A tryptophan marks one edge of this site on a glutaredoxin domain-containing protein from Plasmodiophora brassicae. It sits in a loop leading into a helix rich in lysine and arginine, and the binder facing it is an antibody Fv. Every structure here, like every gain, loss or tie, is a computational estimate rather than a measurement.

Target: MGSSSSKVQLTPEQVTDQYIKSAFIVMFSRTWCLYCKRLKKLLRQLNVDVAIIEVNKHENGSAIMNVLPSISGCQTTPQLFVGGQFVGGSDDVHRLHAEGKFLPLIEERRSSWNK

Starting design: VH: EVKLVESGGGLVKPGGSLKLSCAASGFTFSKYDMSWVRQTADKRLEWVASIWVDGSTYYSGSVKGRFTISRDIARNILYLQMSSLRSEDTAMYYCAREGLIDINFDHWGQGTLVTVSS VL: DVVVTQTPLSLPVSLGDQASISCRSSEVLTTPSGISYLEWYLQKPGQSPKLLIYKASNRFPGVPDRFSGSGSGTDFTLKISRVEAEDLGVYYCFDDSREVYKFGGGTKLEIK

Modelled complex:
């Protein structure tokens, strides 16, 4: 049964992957989420540029959040991706930073991304 | 030195309106989340409203729909527009800067008094 | 909503005493990674509140080491090892672990 459009359509998983890869660092966020606020504050302090997708305001936000658990294993916000790969939520990134591992992770992935 | 100076308080009748200002200096205003916190005569503190760096605004349930937080980044001023004022809104209103990384109100102004009385 | 309860409401002391102030919450404030987003403020007479402790136990710069914060989960404590005259005032705990910020009701530290 054909739709009114015969164009190739991306699956929800493919669309979400496009958002994940839309910038070097992508954060899925909700504007009212306190853990999202905390991660934003950390990234500002570290001078880390991030593309933020506010899923509570985005037309595809519900579809993205339905798919993200299958990619990241995480159902909540925030979710941070660096170089197209999941890093974690607020607690995870704060822990990596406290261990001195977050900025080196970014620089390692940046060299692969710039290709 | 971080400095926050509130103004615009005064006596107002119930149902009235008032606009508070907070002049900020000594830091890059656009890089910090800002809040209003009030203190009633019994010394209880109550968070009122916040504006985040991204422009999002948040309100306590007691003021939502009546108060509007805003800012002028070019002039380094935080505002609180208060409408439909009630006697319960009588308080000292403080401007507060939210700190970076896991710190909230790291600097407070001196406060400006709002009295709502007939 | 999270409810935070401070005890005692008034704490009369002599200078040089140790003082202990409790803050209890209706919900767990500690994240799975062990971070407790609880703060302590002091408001001295005639002044605005000032931050003393953040993340339950970290002293804000310039705060004397006689102040110490501790606790996790739902129970938190601020201790002053030797009370000085400049420590008198009202102490507040503050919870920002949820979407709505909550202050405790305050504890007045005063001379006997």
């Amino acid at each position: 049964m054909g739709s009114s459009s015969s164009k190739v359509q991306l699956t929800p998983e493919q669309v979400t992957d496009q958002y994940i890869k839309s910038a070097f660092i992508v954060m899925f966020s909700r504007t009212w989420c306190l853990y999202c606020k905390r991660l934003k504050k950390l990234l500002r302090q570290l001078n880390v540029d991030v593309a933020i997708i506010e899923v509570n305001k985005h037309e595809n936000g519900s579809a993205i959040m339905n798919v993200l658990p299958s990619i990241s294993g995480c159902q909540t916000t925030p979710q941070l991706f660096v170089g197209g790969q999941f890093v974690g939520g607020s607690d995870d990134v704060h822990r990596l930073h406290a261990e001195g591992k977050f900025l080196p992770l970014i620089e390692e992935r940046r060299s692969s991304w710039n290709k | 030195e971080v400095k926050l100076v509130e103004s615009g308080g005064g006596l107002v009748k119930p149902g009235g309106s008032l606009k508070l200002s907070c002049a900020a200096s000594g830091f890059t205003f656009s890089k910090y989340d800002m809040s209003w916190v009030r203190q009633t005569a019994d010394k209880r503190l109550e968070w009122v409203a916040s504006i985040w760096v991204d422009g999002s605004t948040y309100y306590s349930g007691s003021v939502k729909g009546r108060f509007t937080i805003s800012r002028d980044i070019a002039r380094n001023i935080l505002y609180l527009q208060m409408s439909s004022l009630r006697s319960e809104d009588t308080a000292m209103y403080y401007c507060a800067r939210e700190g970076l990384i896991d710190i909230n109100f790291d600097h407070w102004g001196q406060g400006t008094l709002v009295t709502v009385s007939s | 909503d999270v409810v935070v309860t401070q005890t005692p409401l008034s704490l009369p002391v002599s200078l040089g005493d140790q003082a202990s102030i409790s803050c209890r919450s209706s919900e767990v404030l500690t994240t799975p990674s062990g971070i407790s987003y609880l703060e302590w403020y002091l408001q001295k007479p005639g002044q605005s509140p000032k931050l003393l402790i953040y993340k339950a136990s970290n002293r804000f710069p310039g705060v004397p080491d006689r102040f110490s914060g501790s606790g996790s989960g739902t129970d938190f404590t601020l201790k002053i090892s030797r009370v000085e005259a400049e420590d008198l005032g009202v102490y507040y705990c503050f919870d920002d672990s949820r979407e709505v910020y909550k202050f405790g009701g305050g504890t007045k530290l005063e001379i006997k």

HC and LC mark the binder's heavy and light chains, each numbered sequentially; residues without a chain label belong to the target. At the outset, HC D33 and HC E98 form salt bridges with K37 and K41, and LC D96 pairs with R38. Each step modifies the working design, meaning the best so far.

Step 1, LC E99A in CDR-L3, is predicted to be about binding-neutral. The glutamate only grazes W32, and alanine grazes W32 and L34, so there seems little to lose at this stage. The working design keeps its glutamate.

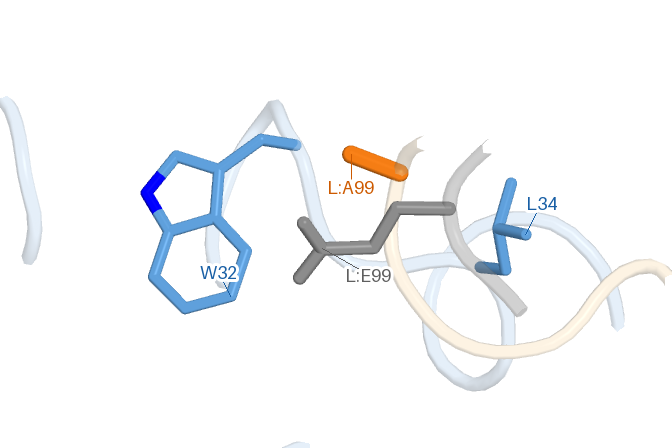
LC E99A is shown near W32 and L34, with the old side chain gray, the new one orange and target residues blue. Throughout, dashed lines are the polar contacts of just the one model drawn; a bond that most other predictions lack is treated as absent in the text.

In step 2, the predicted effect of HC D33W+E98D+I101L+D102N on binding is negative. The variant has no reliable modelled pose. Disturbing the salt bridges from HC D33 in CDR-H1 and HC E98 in CDR-H3 is a plausible cause, though no replacement can be singled out. The set is dropped.

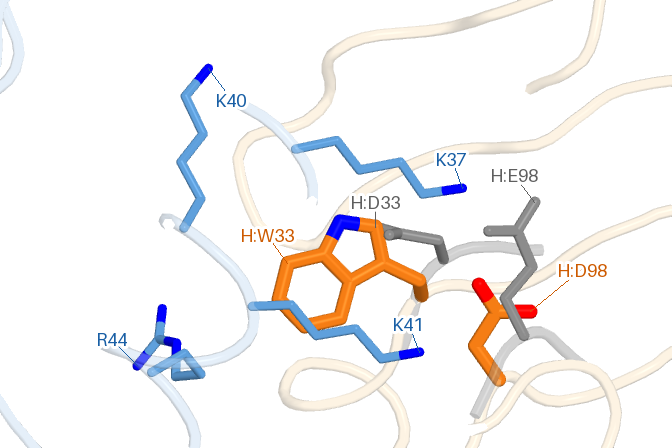
HC D33W+E98D is shown with K37, K40, K41 and R44.

Against the working design, step 3, HC I103D in CDR-H3, is predicted to win on binding by a wide margin. Isoleucine merely brushes K41, whereas aspartate lies against R38 and forms salt bridges with R38 and K41. A carboxylate appears to suit this basic patch much better than a hydrocarbon. Elsewhere, LC E99 gains contact with L34 and LC Y37 with Y35, while heavy-chain salt bridges to K40 and R44 disappear. The replacement is kept.

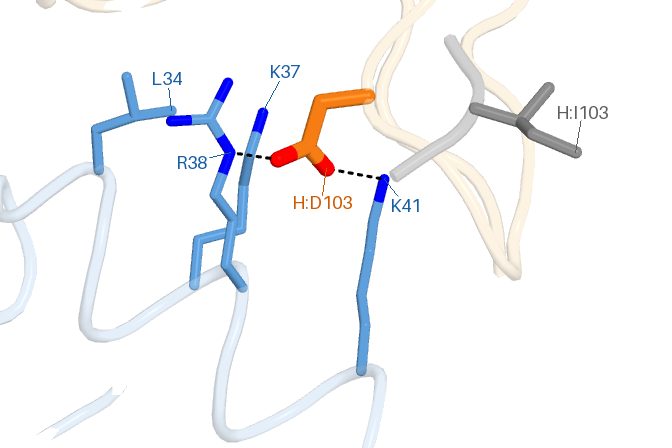
HC I103D is shown with L34, K37, R38 and K41.

In step 4, predicted binding with HC L100E improves. Both side chains at this CDR-H3 position only skim K41, so direct contacts do not explain the gain, although longer-range attraction to the basic helix might. This replacement is also kept.

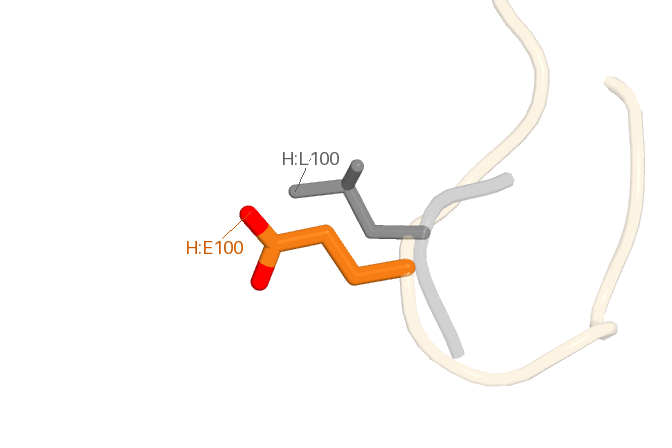
HC L100E is shown with no target residue close enough to draw.

Step 5, HC I101N with LC S33T+S97T+R98G, is a large predicted loss for binding. Beforehand, HC I101 rests on Q45, LC S33 in CDR-L1 hydrogen-bonds to D91, and LC S97 in CDR-L3 makes a backbone hydrogen bond to Y35. The variant cannot be placed with confidence, leaving the cause unresolved, and it is discarded.

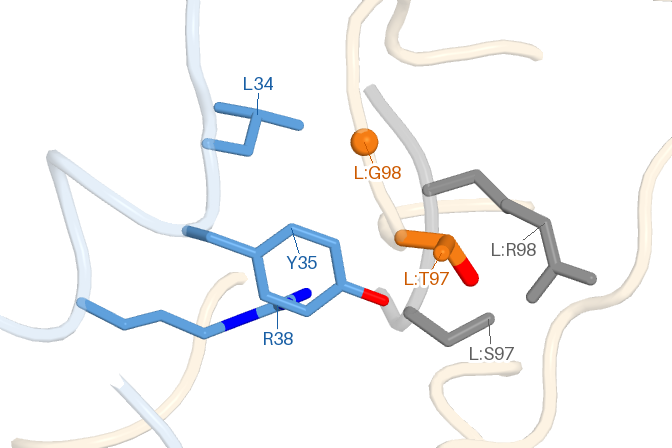
LC S97T+R98G is shown with L34, Y35 and R38.

In step 6, the computed effect of LC V100T on binding is strongly negative. Threonine adds a hydroxyl to CDR-L3 at nearly constant size, but neither residue touches the target consistently, and the contacts offer no explanation. The working design is unchanged.

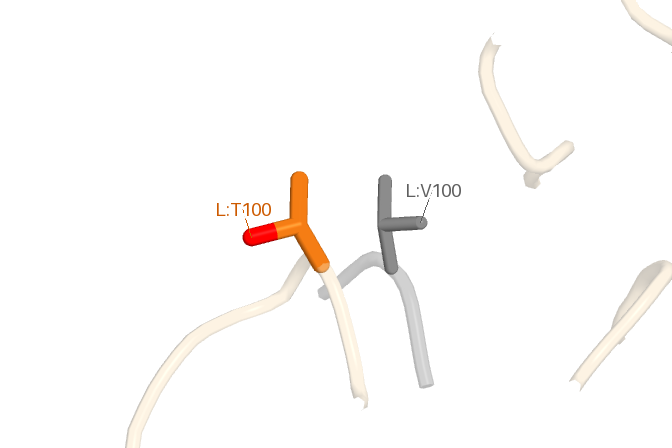
LC V100T is shown with no target residue in drawing range.

Step 7, LC D96W in CDR-L3, is expected to lose heavily on binding against the working design. Tryptophan retains the backbone hydrogen bond to R38 and leans on L34, but gives up the R38 salt bridge. CDR-L1 also loses packing against H94 and R95. The added nonpolar contact seems a poor trade for the charge pair, and aspartate stays.

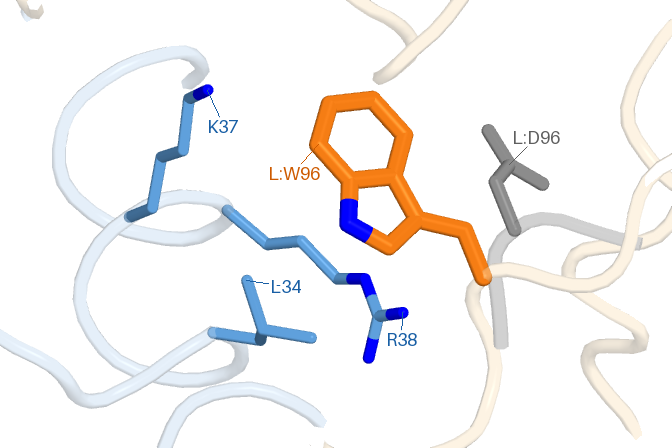
LC D96W is shown with L34, K37 and R38.

In step 8, modelled binding with HC V53N+S56N and LC P32S+Y37F worsens sharply. Of the original residues, only LC Y37 in CDR-L1 makes substantial contact, against Y35 and R38. Phenylalanine preserves its ring and removes its hydroxyl, but without a dependable pose the loss cannot be traced to this or any other replacement. None is kept.

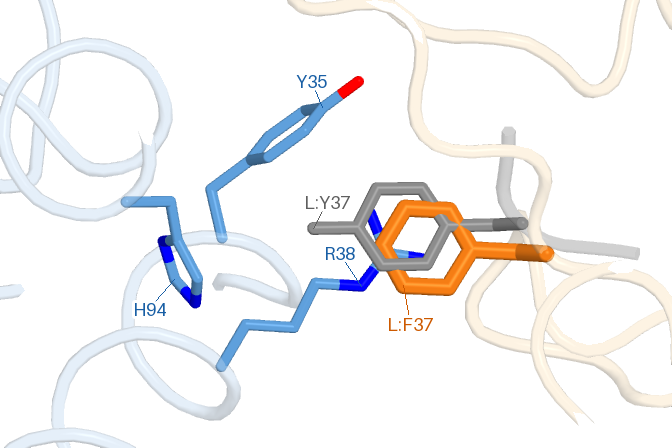
LC Y37F is shown with Y35, R38 and H94.

Step 9, HC W52I+I101L with LC S33Y+V100T, is a predicted gain for binding, and the pose shifts. In CDR-H2, HC W52 covers W32, C33, L34 and K37, whereas the smaller isoleucine meets K37 and K40. LC Y33 exchanges serine's hydrogen bonding to D91 for broad packing across D91, H94 and R95, a role suited to an aromatic ring. HC L101 loses the contact with Q45, and LC T100 just reaches L34.

Meanwhile, HC D33 trades its K37 salt bridge for one with R44, and framework residue HC W47 settles against L34. The credit belongs to the whole set, which is carried forward. It includes LC V100T, unfavorable alone, whose cost may be outweighed or altered in the new setting.

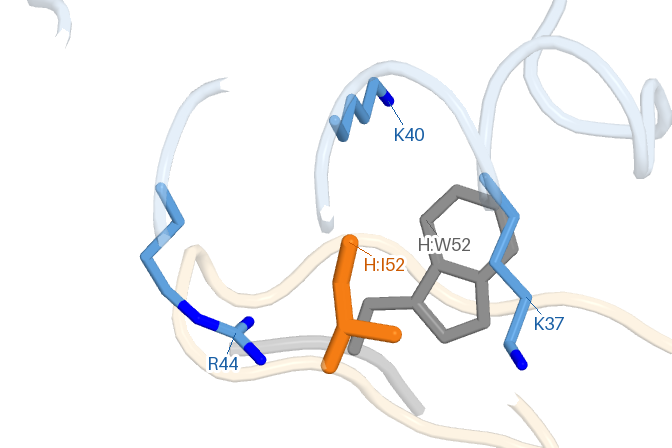
HC W52I is shown with K37, K40 and R44, with the old binder laid onto the new pose.

In step 10, the predicted effect of HC T57A+D103V with LC Y33A+Y37F on binding is strongly negative. Valine cannot form the salt bridges that HC D103 now makes with K37, R38 and K41, and LC A33 reaches only R95. The other two positions retain their contacts. Lost charge pairing and lost packing probably both contribute, and the set is rejected.

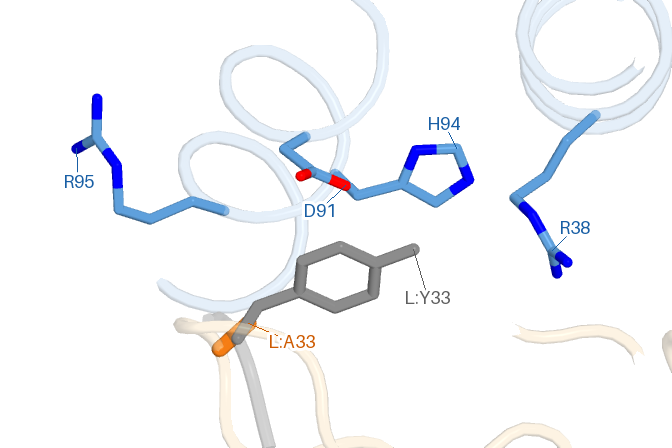
LC Y33A is shown with R38, D91, H94 and R95.

Against the working design, step 11, LC T31S in CDR-L1, is predicted to lose badly on binding. Neither residue has a lasting target contact, but nearby LC Y33 leaves H94 and gains a hydrogen bond to D92. Threonine's methyl group may therefore help shape the loop. Threonine is retained.

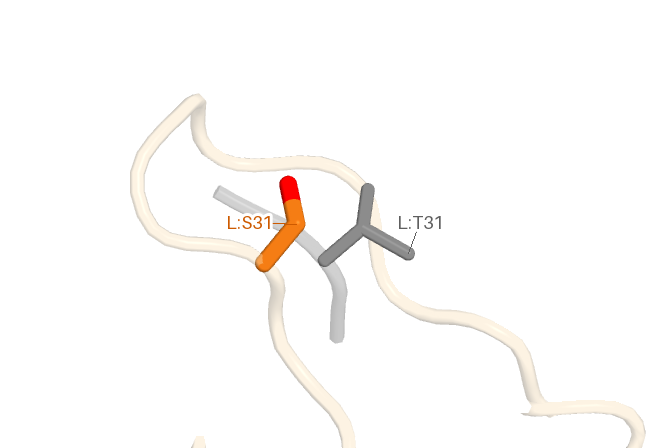
LC T31S is shown with no target residue near enough to include.

In step 12, computed binding with LC T30S worsens greatly. This CDR-L1 position has no persistent target contact before or after, so the interface does not explain the result. The replacement is dropped.

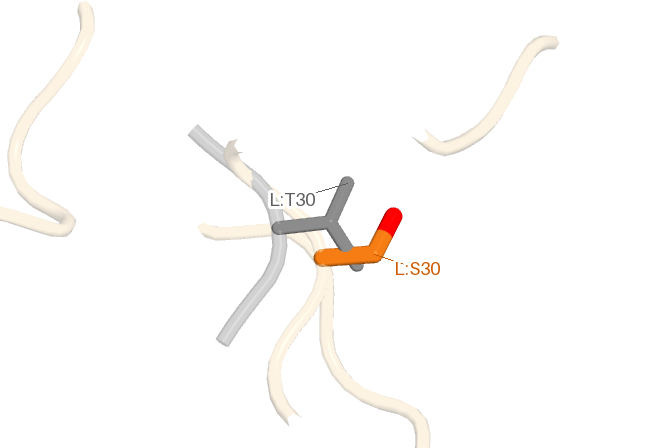
LC T30S is shown with no target residue close enough to draw.

Step 13, HC V53D in CDR-H2, is a large predicted loss for binding. Aspartate preserves valine's packing against R44 and even adds a salt bridge to it. The contacts alone would suggest a gain; perhaps stripping water from the carboxylate costs more than the pairing returns. Valine stays.

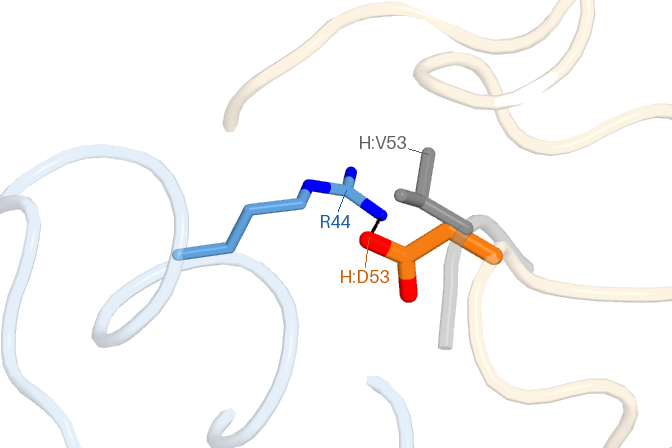
HC V53D is shown with R44.

In step 14, the modelled effect of LC E99Y on binding is strongly negative. The CDR-L3 glutamate now lies against Y35, and the variant has no trustworthy pose. Added bulk or lost charge could be responsible, and the replacement is rejected.

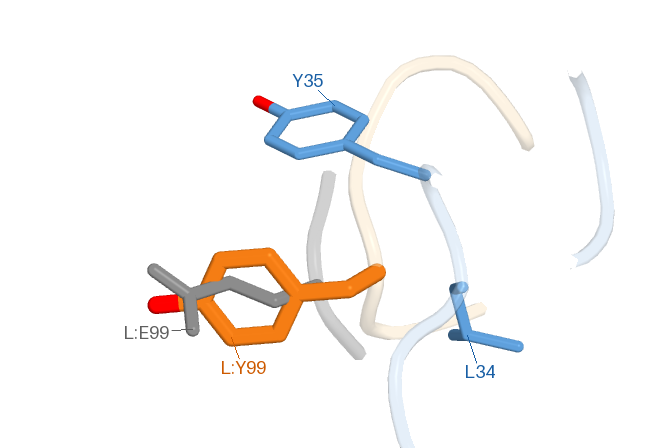
LC E99Y is shown with L34 and Y35.

Step 15, HC V53S+S56N+D103Y with LC T100G, is expected to fall far behind the working design on binding. It alters residues that pack against R44 (HC V53), hydrogen-bond to K40 (HC S56) and pair with the basic helix (HC D103). Removing that aspartate is a reasonable suspect, but the new pose is uncertain and the effects cannot be separated. The set is discarded.

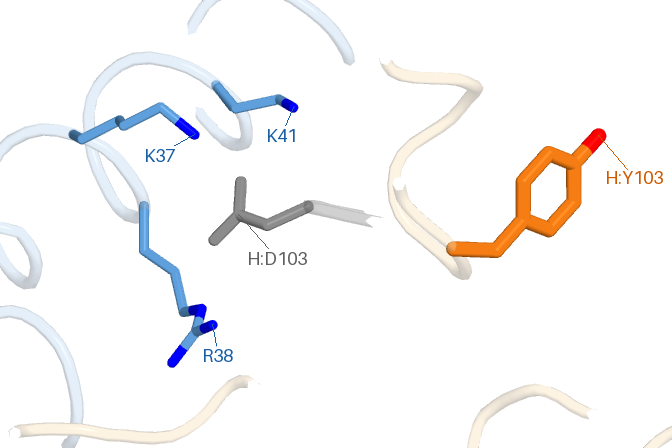
HC D103Y is shown with K37, R38 and K41, with the variant laid onto the earlier design's pose.

In step 16, predicted binding with LC E99M worsens sharply, again without a reliable pose. Methionine is flexible and close to glutamate in size, so bulk alone seems an unlikely cause. Because alanine is tolerated in step 1, the glutamate may matter only in the later setting, where it meets Y35. It remains in place.

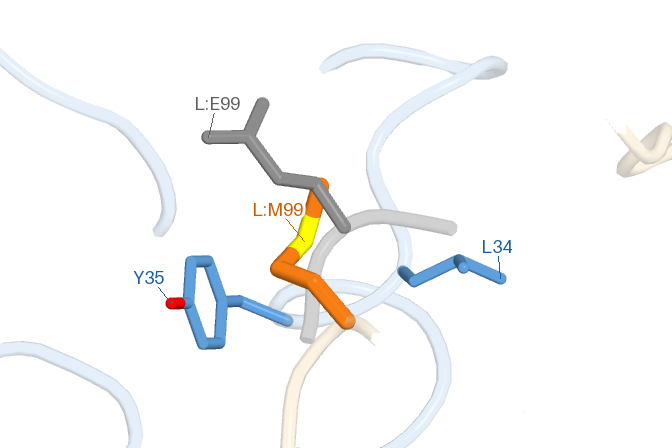
LC E99M is shown with L34 and Y35.

The best design overall is the one from step 9, carrying HC W52I+L100E+I101L+I103D and LC S33Y+V100T. Its interface is modelled with confidence, and its predicted binding is far better than at the start.

Final design: VH: EVKLVESGGGLVKPGGSLKLSCAASGFTFSKYDMSWVRQTADKRLEWVASIIVDGSTYYSGSVKGRFTISRDIARNILYLQMSSLRSEDTAMYYCAREGELDDNFDHWGQGTLVTVSS VL: DVVVTQTPLSLPVSLGDQASISCRSSEVLTTPYGISYLEWYLQKPGQSPKLLIYKASNRFPGVPDRFSGSGSGTDFTLKISRVEAEDLGVYYCFDDSRETYKFGGGTKLEIK

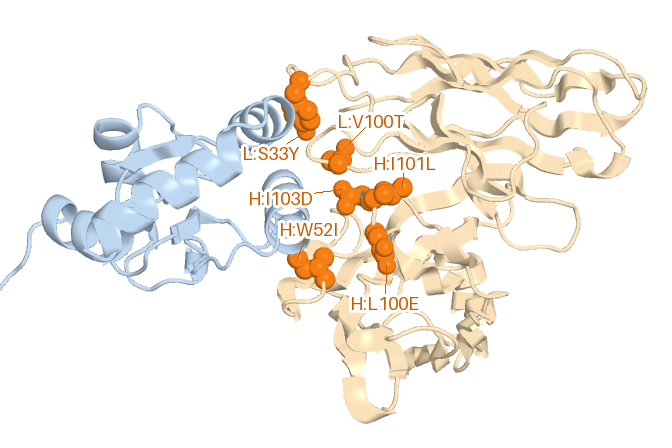
The final complex is shown with the target pale blue, the binder pale orange and side chains that differ from the start as orange spheres.

The predictions favor a binder that meets K37, R38, K41 and R44 with well-placed carboxylates, supplied by HC D33, HC E98, HC D103 and LC D96. Single replacements support the last two most directly, along with HC E100 at the periphery. Around this charged center, tyrosines provide packing: HC Y58 along T31 to L34, LC Y101 on L34, LC Y37 on R38, and LC Y33 across D91, H94 and R95. Aliphatic HC I52 and HC V53 lie against the basic helix.

The predictions discourage removing the central acids, replacing LC E99 with tyrosine or methionine in the final pose, and trimming LC T30 or LC T31 to serine. They also favor negative charge only in particular places: aspartate is preferred to isoleucine at HC 103, but valine is preferred at HC 53, even though aspartate forms a salt bridge there.